Biochemist: The target is a transcriptional regulator from Alphaproteobacteria, possibly just one domain, and the site is a greasy helical surface edged with arginines. How does a 78-residue minibinder cover the hydrocarbon while accommodating those charges?

Target: MQDVFHRFVEQIADSADATDLRNALGEIASSLDLPSFAYLFPSPGNGRKVRLISTYPQPWTSHYLHSQYEKMDPVIHQARGTQEPFSWDAHGADLKLSTQQRQLMDEATQFGIHCGFTIPIHDIGGLFAALTFASDERQPLFFRVIDRYERALELIAIFFHFHARRKLTDARIVDGVALSRREIECLKWAARGKTAWEIGRILGISERTAAYHRDNARKKLGAPTTIQAAVRLALSRPSDVT

Starting binder: DERDEEEEELEDLWAFLQRMIEFLLEFEEEMDEDDDDDDDDDDDDREYDRRLLRKMRRIAKDLLEDLREELKEFRESQ

Predicted starting complex, target first:
């Protein structure tokens, strides 16, 4: 017997990276028969770009980010204008959509995203995040679950955002593995041929700390050499999150 | 049994609320200790964290009130 809500707090607190965070939300969603979710948030170091932690199909999330759909997504537009969570339906009659917005929503339904519940999270400086739980069917059951758990889901979303913001501020997803800002910095300098001692002087940290981050980044990526790890980092995109 | 499922659901939400309150209290204690250092670094980040904690506390209070009301209605329906 699992107490899914109360275990979530410990799971998030113990999370080290985006994969752990996604898994914790996945357990909540699965236990409530909520088929999918997406957490949209500003990219660390470049708030003009957005990232996703989601269970949406990867072809959809890749297309969404490449097309910069967050800039015109009617759900995101509504979320920016309210402090309150809201439900939506891709085919709902109460949506007045531009031609481009209608196309976006039609594309989403082709990937099984027909309705949802979105919790906006406004940040200092006009930054914005949102957590959406979504369903592949227009079912009254989905909306009954949302009505039943609305406040708990809002608390989950803000608690999740609090920890994700802290754990992912300097993180970057490389080959499905989250690297910290220090790991990325150390790996970049090591790729330029700097020793751990030199990296420590450049970054204002000890030689031992620089070596730790460099080696940890390599091990996380499963690369046999620092150069191979550096190549994987260089091929990654800061805005790609699966 | 529908009644047993409702009770388990209320107990799970209650345990979640208790754990969330414990987190909020522990984190507030950590932030109060840091404020005594008279450090100007990251004042905006600390203020944002405090705003998130206040929002979480407000929502937790609202959830507590909802759970109390549901428990009262459950008992009175007997």
């Amino acid at each position: 017997m699992q107490d899914v809500f109360h275990r979530f707090v410990e799971q998030i607190a113990d999370s080290a990276d985006a994969t752990d965070l996604r898994n914790a939300l996945g357990e909540i969603a699965s236990s409530l028969d909520l088929p999918s979710f997406a957490y949209l948030f500003p990219s660390p170091g470049n708030g003009r770009k957005v990232r996703l932690i989601s269970t949406y199909p990867q072809p959809w999330t890749s297309h969404y980010l490449h097309s910069q759909y967050e800039k015109m997504d009617p759900v995101i537009h509504q979320a920016r204008g309210t402090q309150e969570p809201f439900s939506w339906d891709a085919h709902g009659a109460d949506l007045k959509l531009s031609t481009q917005q209608r196309q976006l929503m039609d594309e989403a339904t082709q990937f099984g995203i027909h309705c949802g519940f979105t919790i906006p999270i406004h940040d200092i400086g006009g930054l914005f995040a949102a957590l959406t739980f979504a369903s592949d069917e227009r079912q009254p059951l989905f909306f009954r679950v949302i009505d039943r758990y609305e406040r708990a889901l809002e608390l989950i979303a803000i608690f999740f955002h609090f920890h994700a913001r802290r754990k992912l501020t300097d993180a970057r997803i490389v080959d499905g593995v989250a690297l910290s800002r220090r790991e990325i910095e150390c790996l970049k300098w090591a790729a330029r041929g700097k020793t751990a001692w030199e990296i420590g002087r450049i970054l204002g940290i000890s030689e031992r700390t620089a070596a730790y981050h460099r080696d940890n980044a390599r091990k996380k990526l499963g690369a046999p050499t620092t150069i191979q790890a550096a190549v994987r980092l260089a091929l990654s995109r800061p805005s790609d999150v699966t | 049994d529908e009644r047993d499922e409702e009770e388990e659901e209320l107990e799970d939400l209650w345990a979640f609320l208790q754990r969330m309150i414990e987190f909020l209290l522990e984190f507030e204690e950590e932030m109060d200790e840091d404020d005594d250092d008279d450090d100007d670094d990251d004042d905006d980040d600390r203020e944002y964290d405090r705003r998130l904690l206040r929002k979480m506390r407000r929502i937790a209070k609202d959830l507590l009130e909802d759970l109390r009301e549901e428990l009262k209605e459950f008992r009175e329906s007997q």

Structural biologist: It lays two helices across the site, which centres on target F5, L155, F159 and F162, with R148, R151, R165 and R166 around the rim. Every structure and outcome here is computed, not measured. Each variant is compared with the running best, initially the starting binder, and substitutions always refer to the binder.

Biochemist: Is L13A+F23W+K55E beneficial, detrimental or neutral?

Structural biologist: Strongly detrimental, as predicted. In the starting binder, L13 rests on target F5 and Y149, F23 on F159, F162 and H163, and K55 on I158. The variant has no reliable placement, so lost bulk, added bulk and reversed charge all remain suspects.

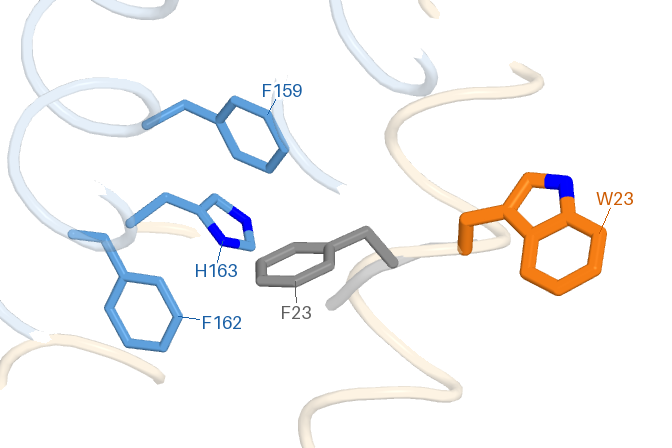
F23W overlaid on the earlier pose beside target F159, F162 and H163, with the old side chain gray, the new orange and target residues blue. In every panel, a dashed line is a polar contact in that particular model; the text counts only contacts that most of the models share.

Biochemist: How does L13F+F16Y affect affinity?

Structural biologist: Predicted affinity falls steeply. Both sit on the first helix, where F16 nestles among target F5, V9, A152, L155 and I156. No convincing complex emerges; a larger neighbour and an added hydroxyl may overcrowd this nonpolar patch.

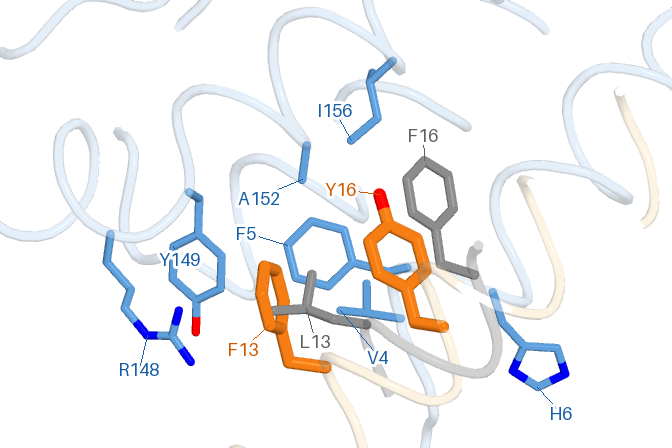
L13F+F16Y overlaid on the earlier pose near target F5, Y149, A152 and I156.

Biochemist: Does D12Y+M20T+D44M enhance binding?

Structural biologist: No, modelled binding is greatly reduced, and the pose becomes uncertain. D12 ordinarily hydrogen-bonds to the target backbone at V4, F5 and H6, M20 covers L155 and F159, and D44 only grazes I124. Losing those bonds or methionine's reach could be responsible.

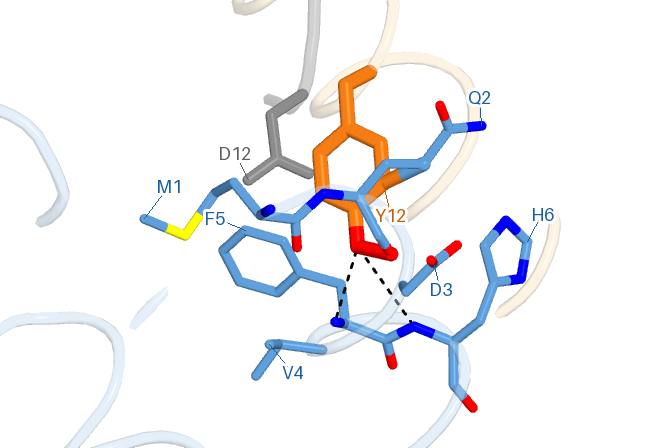
D12Y beside target residues M1 through H6.

Biochemist: Is the effect of R19D+M56V positive, negative or null?

Structural biologist: Heavily negative in the prediction, with no dependable pose. R19 pairs with target E10, which aspartate would repel. On the second helix, M56 spans target L155, I158, F159 and F162, probably too far for valine.

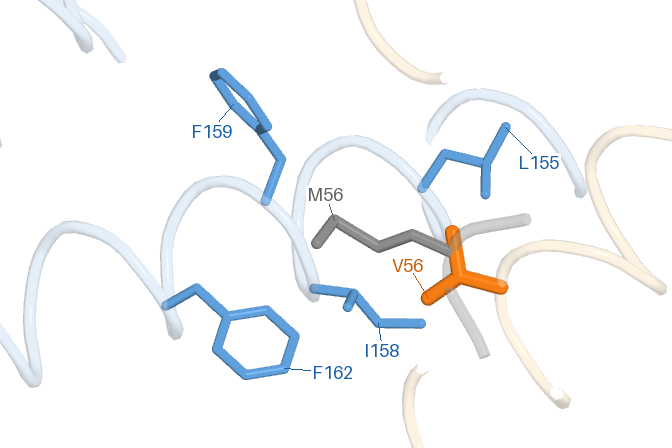
M56V facing target L155, I158, F159 and F162.

Biochemist: What's the outcome of R19H+D66W?

Structural biologist: No meaningful predicted shift, so the starting binder stays. Salt bridges to target E10 and R151 disappear, but H19 lies against target H6 and V9, and W66 against R148. That packing, with new hydrogen bonds elsewhere, may compensate.

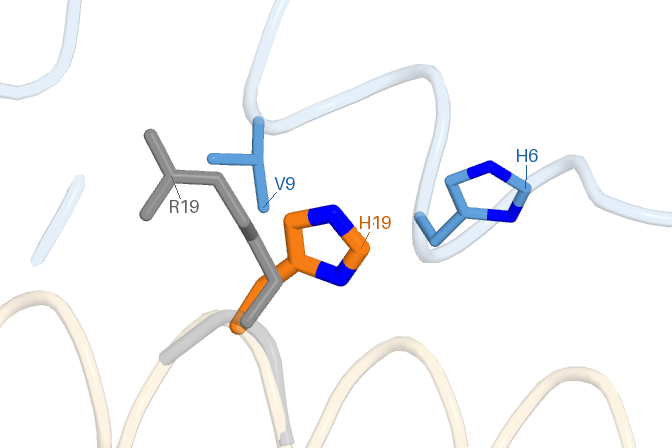
R19H with target H6 and V9, the old binder overlaid on the new pose.

Biochemist: Would R19N+L52P hold the target more firmly?

Structural biologist: Less firmly, the model says. N19 keeps target V9 but loses E10, while P52 retains leucine's contact with F162 and adds D123. The binder shifts, breaking links from its D45, Y48 and D49 to target R165, H161 and R166. Proline plausibly distorts the second helix.

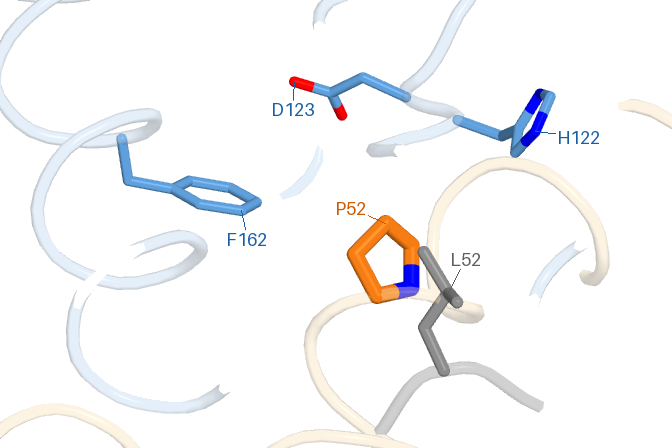
L52P near target H122, D123 and F162, the old binder overlaid on the new pose.

Biochemist: Which label fits E8A+K55G?

Structural biologist: Detrimental, by a wide predicted margin, and without a credible pose. E8 merely brushes target M1, whereas K55 leans on I158. Glycine removes that packing and tends to loosen helices, making it the likelier culprit.

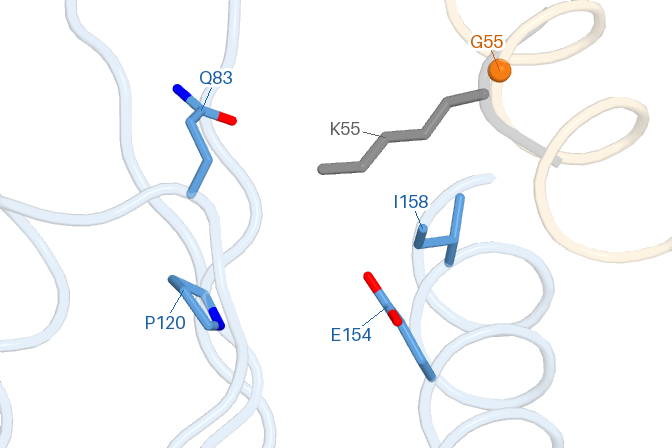
K55G overlaid on the earlier pose near target Q83, E154 and I158.

Biochemist: What does D12A+R19W do to affinity?

Structural biologist: Computed affinity decreases. A12 touches target Q2 but cannot make aspartate's backbone hydrogen bonds, and W19 trades the E10 salt bridge for packing on H6. Binder F16 also leaves target L155, suggesting a less snug first helix.

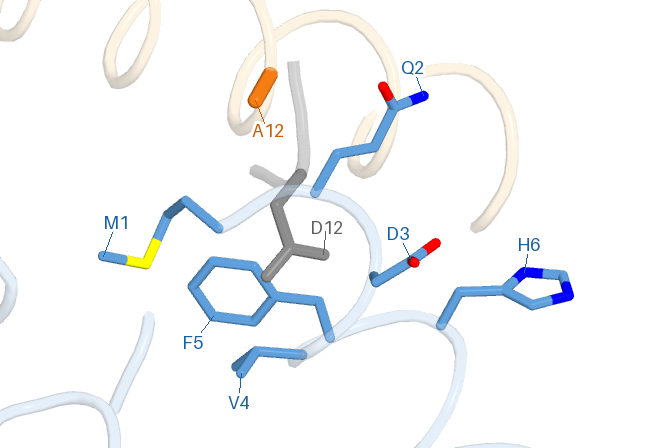
D12A alongside target residues M1 through H6.

Biochemist: Is binding enhanced by F23M+R51K+L63F?

Structural biologist: Yes, predicted binding improves, and this becomes the running best. M23 keeps target F159 and reaches V9, giving up F162 and H163; binder F27 picks up H163. F63 meets target R151 and A152 as leucine did, with a broader face. R51 only skims target I124, and K51 has no lasting contact. Better nonpolar fit is my inference, though no substitution is isolated.

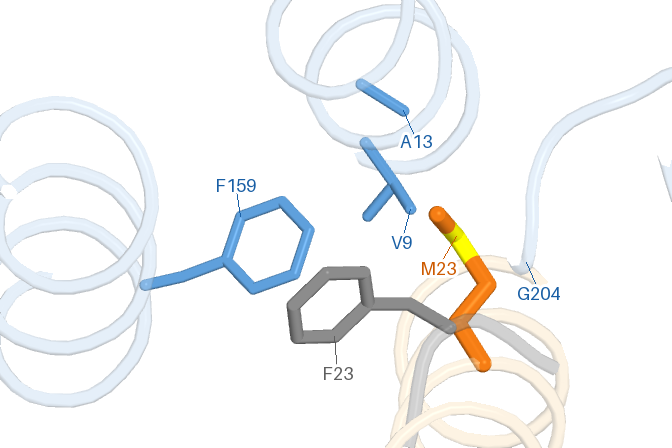
F23M near target V9, A13 and F159, the old binder overlaid on the new pose.

Biochemist: Positive, negative or null for E9V+L13Y?

Structural biologist: Sharply negative, by prediction, with the placement unresolved. Valine cannot reproduce E9's salt bridge to target R148 or hydrogen bond to Y149. Tyrosine may fit poorly where L13 meets target F5; every variant replacing that leucine so far fares badly, though always with other changes.

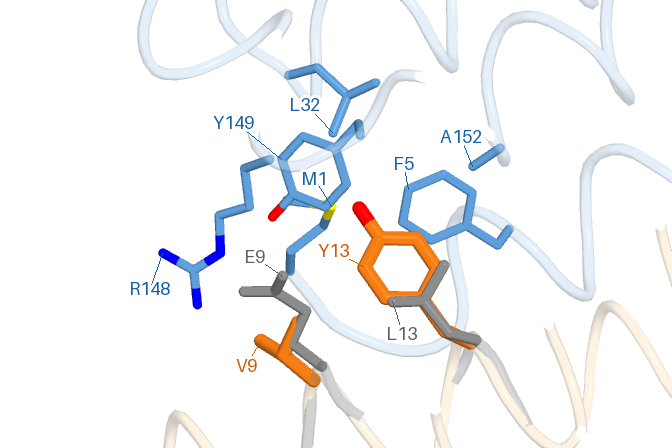
E9V+L13Y overlaid on the earlier pose near target F5, R148 and Y149.

Biochemist: How does D45G+Y48H+K55Y turn out?

Structural biologist: A large reduction in modelled binding, and no trustworthy pose. In the running best, D45 pairs with target R165, while Y48 hydrogen-bonds to the H122 backbone and lies along D123, I124 and R165. Changing both may unfasten this end, although replacing K55 over target I158 could contribute.

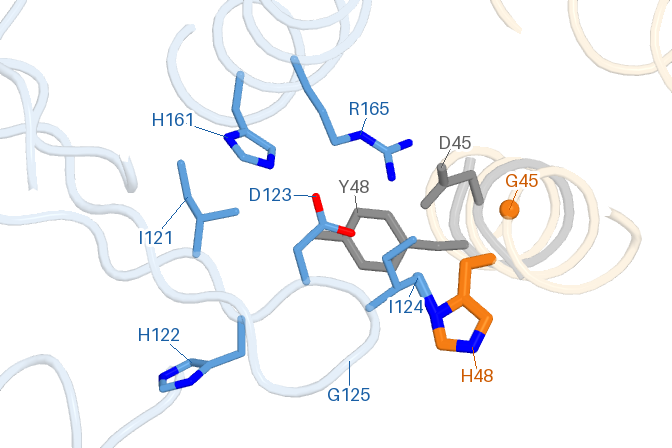
D45G+Y48H near target H122, D123, I124 and R165.

Biochemist: With E9I+I59L, would the grip be firmer?

Structural biologist: Yes, it is predicted to be firmer, and this is the new running best. I9 keeps the packing on target Y149 without glutamate's polar bonds, and binder E6 takes over pairing with R148. E9's charge is therefore dispensable here. L59 contacts target L155 as isoleucine did; leucine's greater helix propensity may help, but either substitution could deserve the credit.

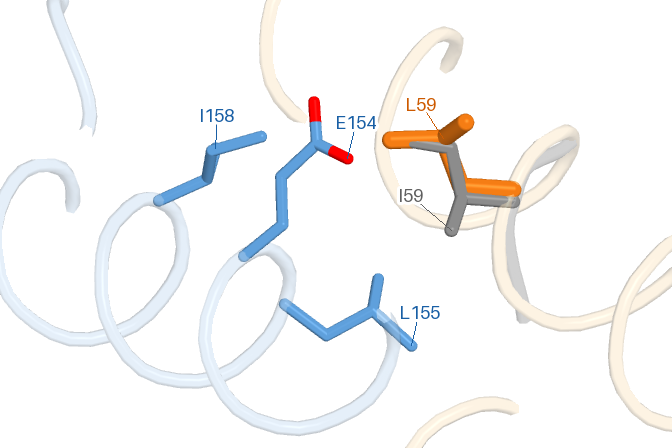
I59L beside target E154, L155 and I158.

Biochemist: How would you label K55P+M56H+F63Y?

Structural biologist: Severely detrimental in the model, which cannot settle on a pose. Proline interrupts the helix over target I158, histidine brings polarity to M56's greasy seat, and tyrosine adds a hydroxyl near target R151 and A152. Any could be costly.

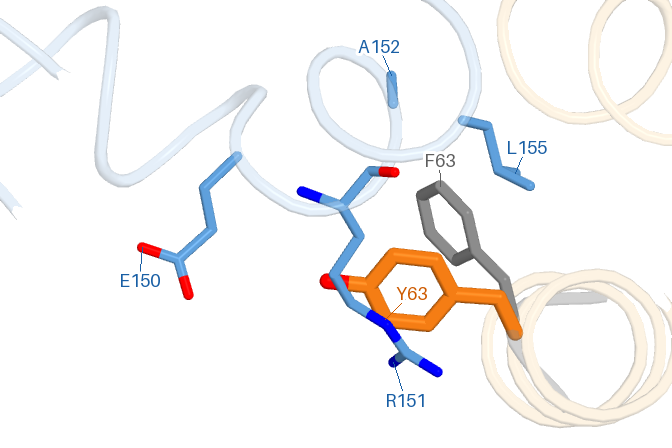
F63Y overlaid on the earlier pose near target R151, A152 and L155.

Biochemist: What happens to affinity with D12A+D37L?

Structural biologist: Nothing discernible is predicted, so the running best stands. By now D12 only grazes the start of the target chain, so there seems little to lose, and A12 settles against M1 and Q2. Binder position 37, in the loop, makes no stable contact either way.

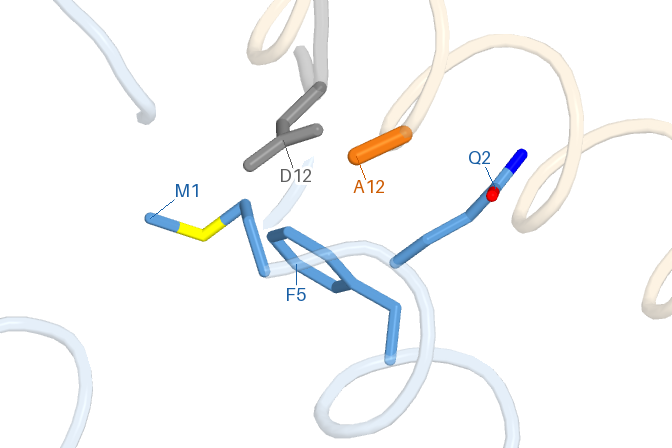
D12A near target M1, Q2 and F5.

Biochemist: Does M20R+D45F+D49Q strengthen binding?

Structural biologist: No, expected binding weakens, and the binder adopts another pose. R20 still meets target F159 and adds V9, but brings charge to a nonpolar surface. F45 lies on target I124 and Q49 makes no lasting contact, so the aspartates' salt bridges to R165 and R166 vanish. That may remove a positioning anchor.

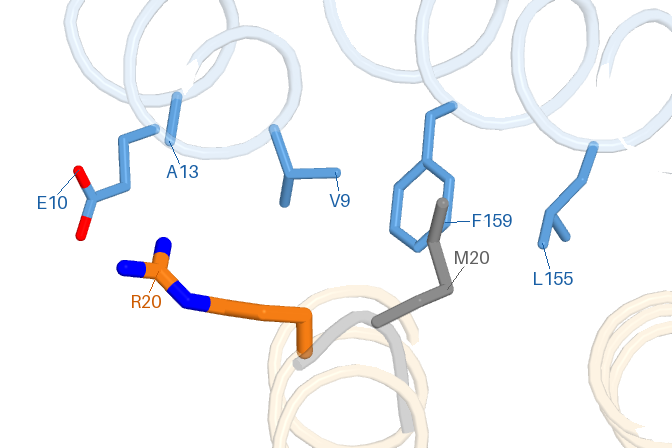
M20R near target V9, E10, L155 and F159.

Biochemist: Is Y48F+D49A+D62S positive, negative or null?

Structural biologist: Strongly negative, as computed. F48 keeps most of tyrosine's packing but loses the hydrogen bond to target H122. A49 still touches target F162 but cannot pair with R165 or R166, and binder M56 slips off L155. S62 turns a glancing contact with target R151 into a hydrogen bond, apparently insufficient compensation.

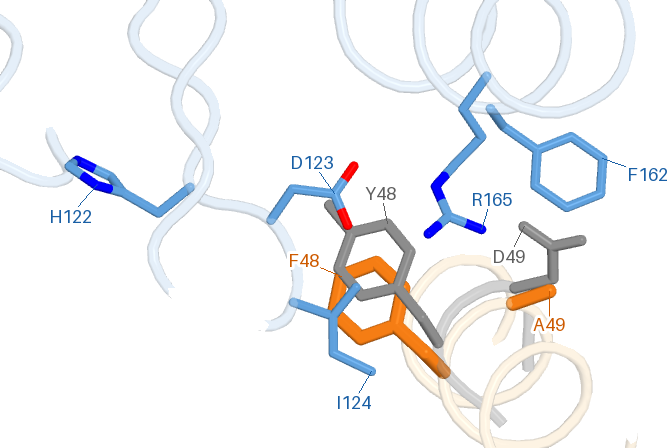
Y48F+D49A near target H122, F162 and R165, the old binder overlaid on the new pose.

Biochemist: What comes of M56Q+L59V+D66S?

Structural biologist: A major predicted reduction, leaving no believable placement. Glutamine puts an amide in M56's hydrophobic seat, valine shortens the reach toward target L155, and serine removes the charge facing R151. Since an earlier variant tolerates losing that salt bridge, I suspect the first two.

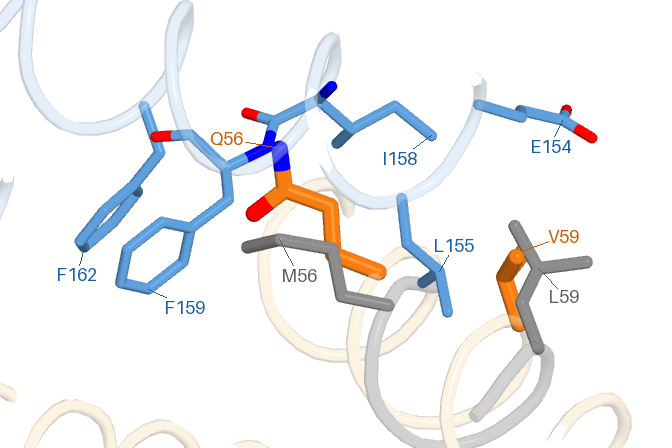
M56Q+L59V overlaid on the earlier pose near target L155, I158, F159 and F162.

Biochemist: Would D12Q+Y48Q make the binder hold more tightly?

Structural biologist: No, far less tightly, according to the prediction. Q12 stays as peripheral as aspartate. Q48 touches target I124 and hydrogen-bonds to R165, but abandons H122 and D123. Binder D45 also loses target R165, and M56 loses L155. Because position 12 accepts alanine in this background, the missing tyrosine is the likelier cause.

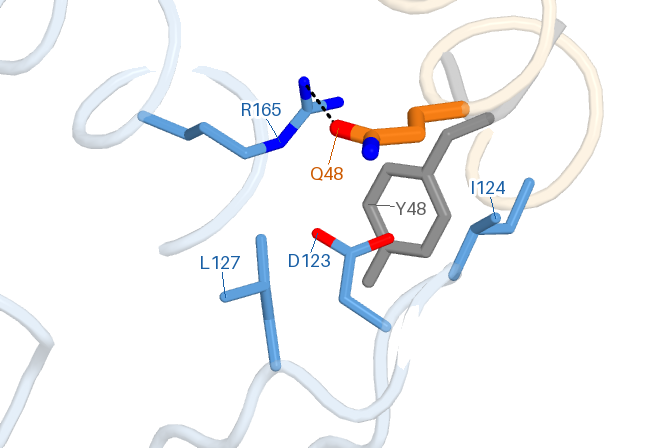
Y48Q near target D123, I124 and R165, the old binder overlaid on the new pose.

Biochemist: Which design is best overall?

Structural biologist: The one combining F23M+R51K+L63F with E9I+I59L. It is predicted to bind far better than the starting binder, with a confidently modelled interface.

Final binder: DERDEEEEILEDLWAFLQRMIEMLLEFEEEMDEDDDDDDDDDDDDREYDRKLLRKMRRLAKDFLEDLREELKEFRESQ

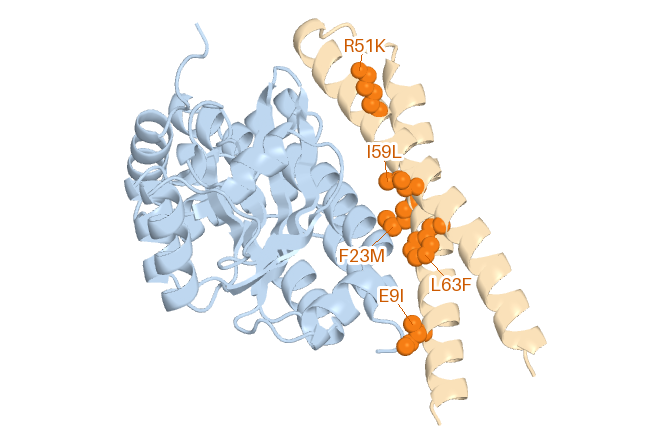
The final complex, with the target pale blue, the binder pale orange and side chains differing from the start as orange spheres.

Biochemist: So what does this target want from a binder?

Structural biologist: The predictions favor a close-fitting nonpolar core. On the binder's first helix, I9, L13 and F16 cover target Y149, F5 and L155, while M20, M23 and F27 cover F159, V9 and F162. On the second, M56 spans the central patch, flanked by L52, L59 and F63, with K55 against target I158.

At the rim, they favor acids at binder positions 6, 45 and 49 facing target R148, R165 and R166, and tyrosine at 48, offering both a ring and a hydrogen bond to the target backbone. Binder positions 12, 19, 37 and 66 tolerate some change.

They disfavor proline or glycine in the second helix's contact stretch, short or polar replacements for M20 and M56, aromatics at binder position 13, and stripping the polar groups from Y48 and D49. Because the substitutions come in groups, each single-position preference remains an inference.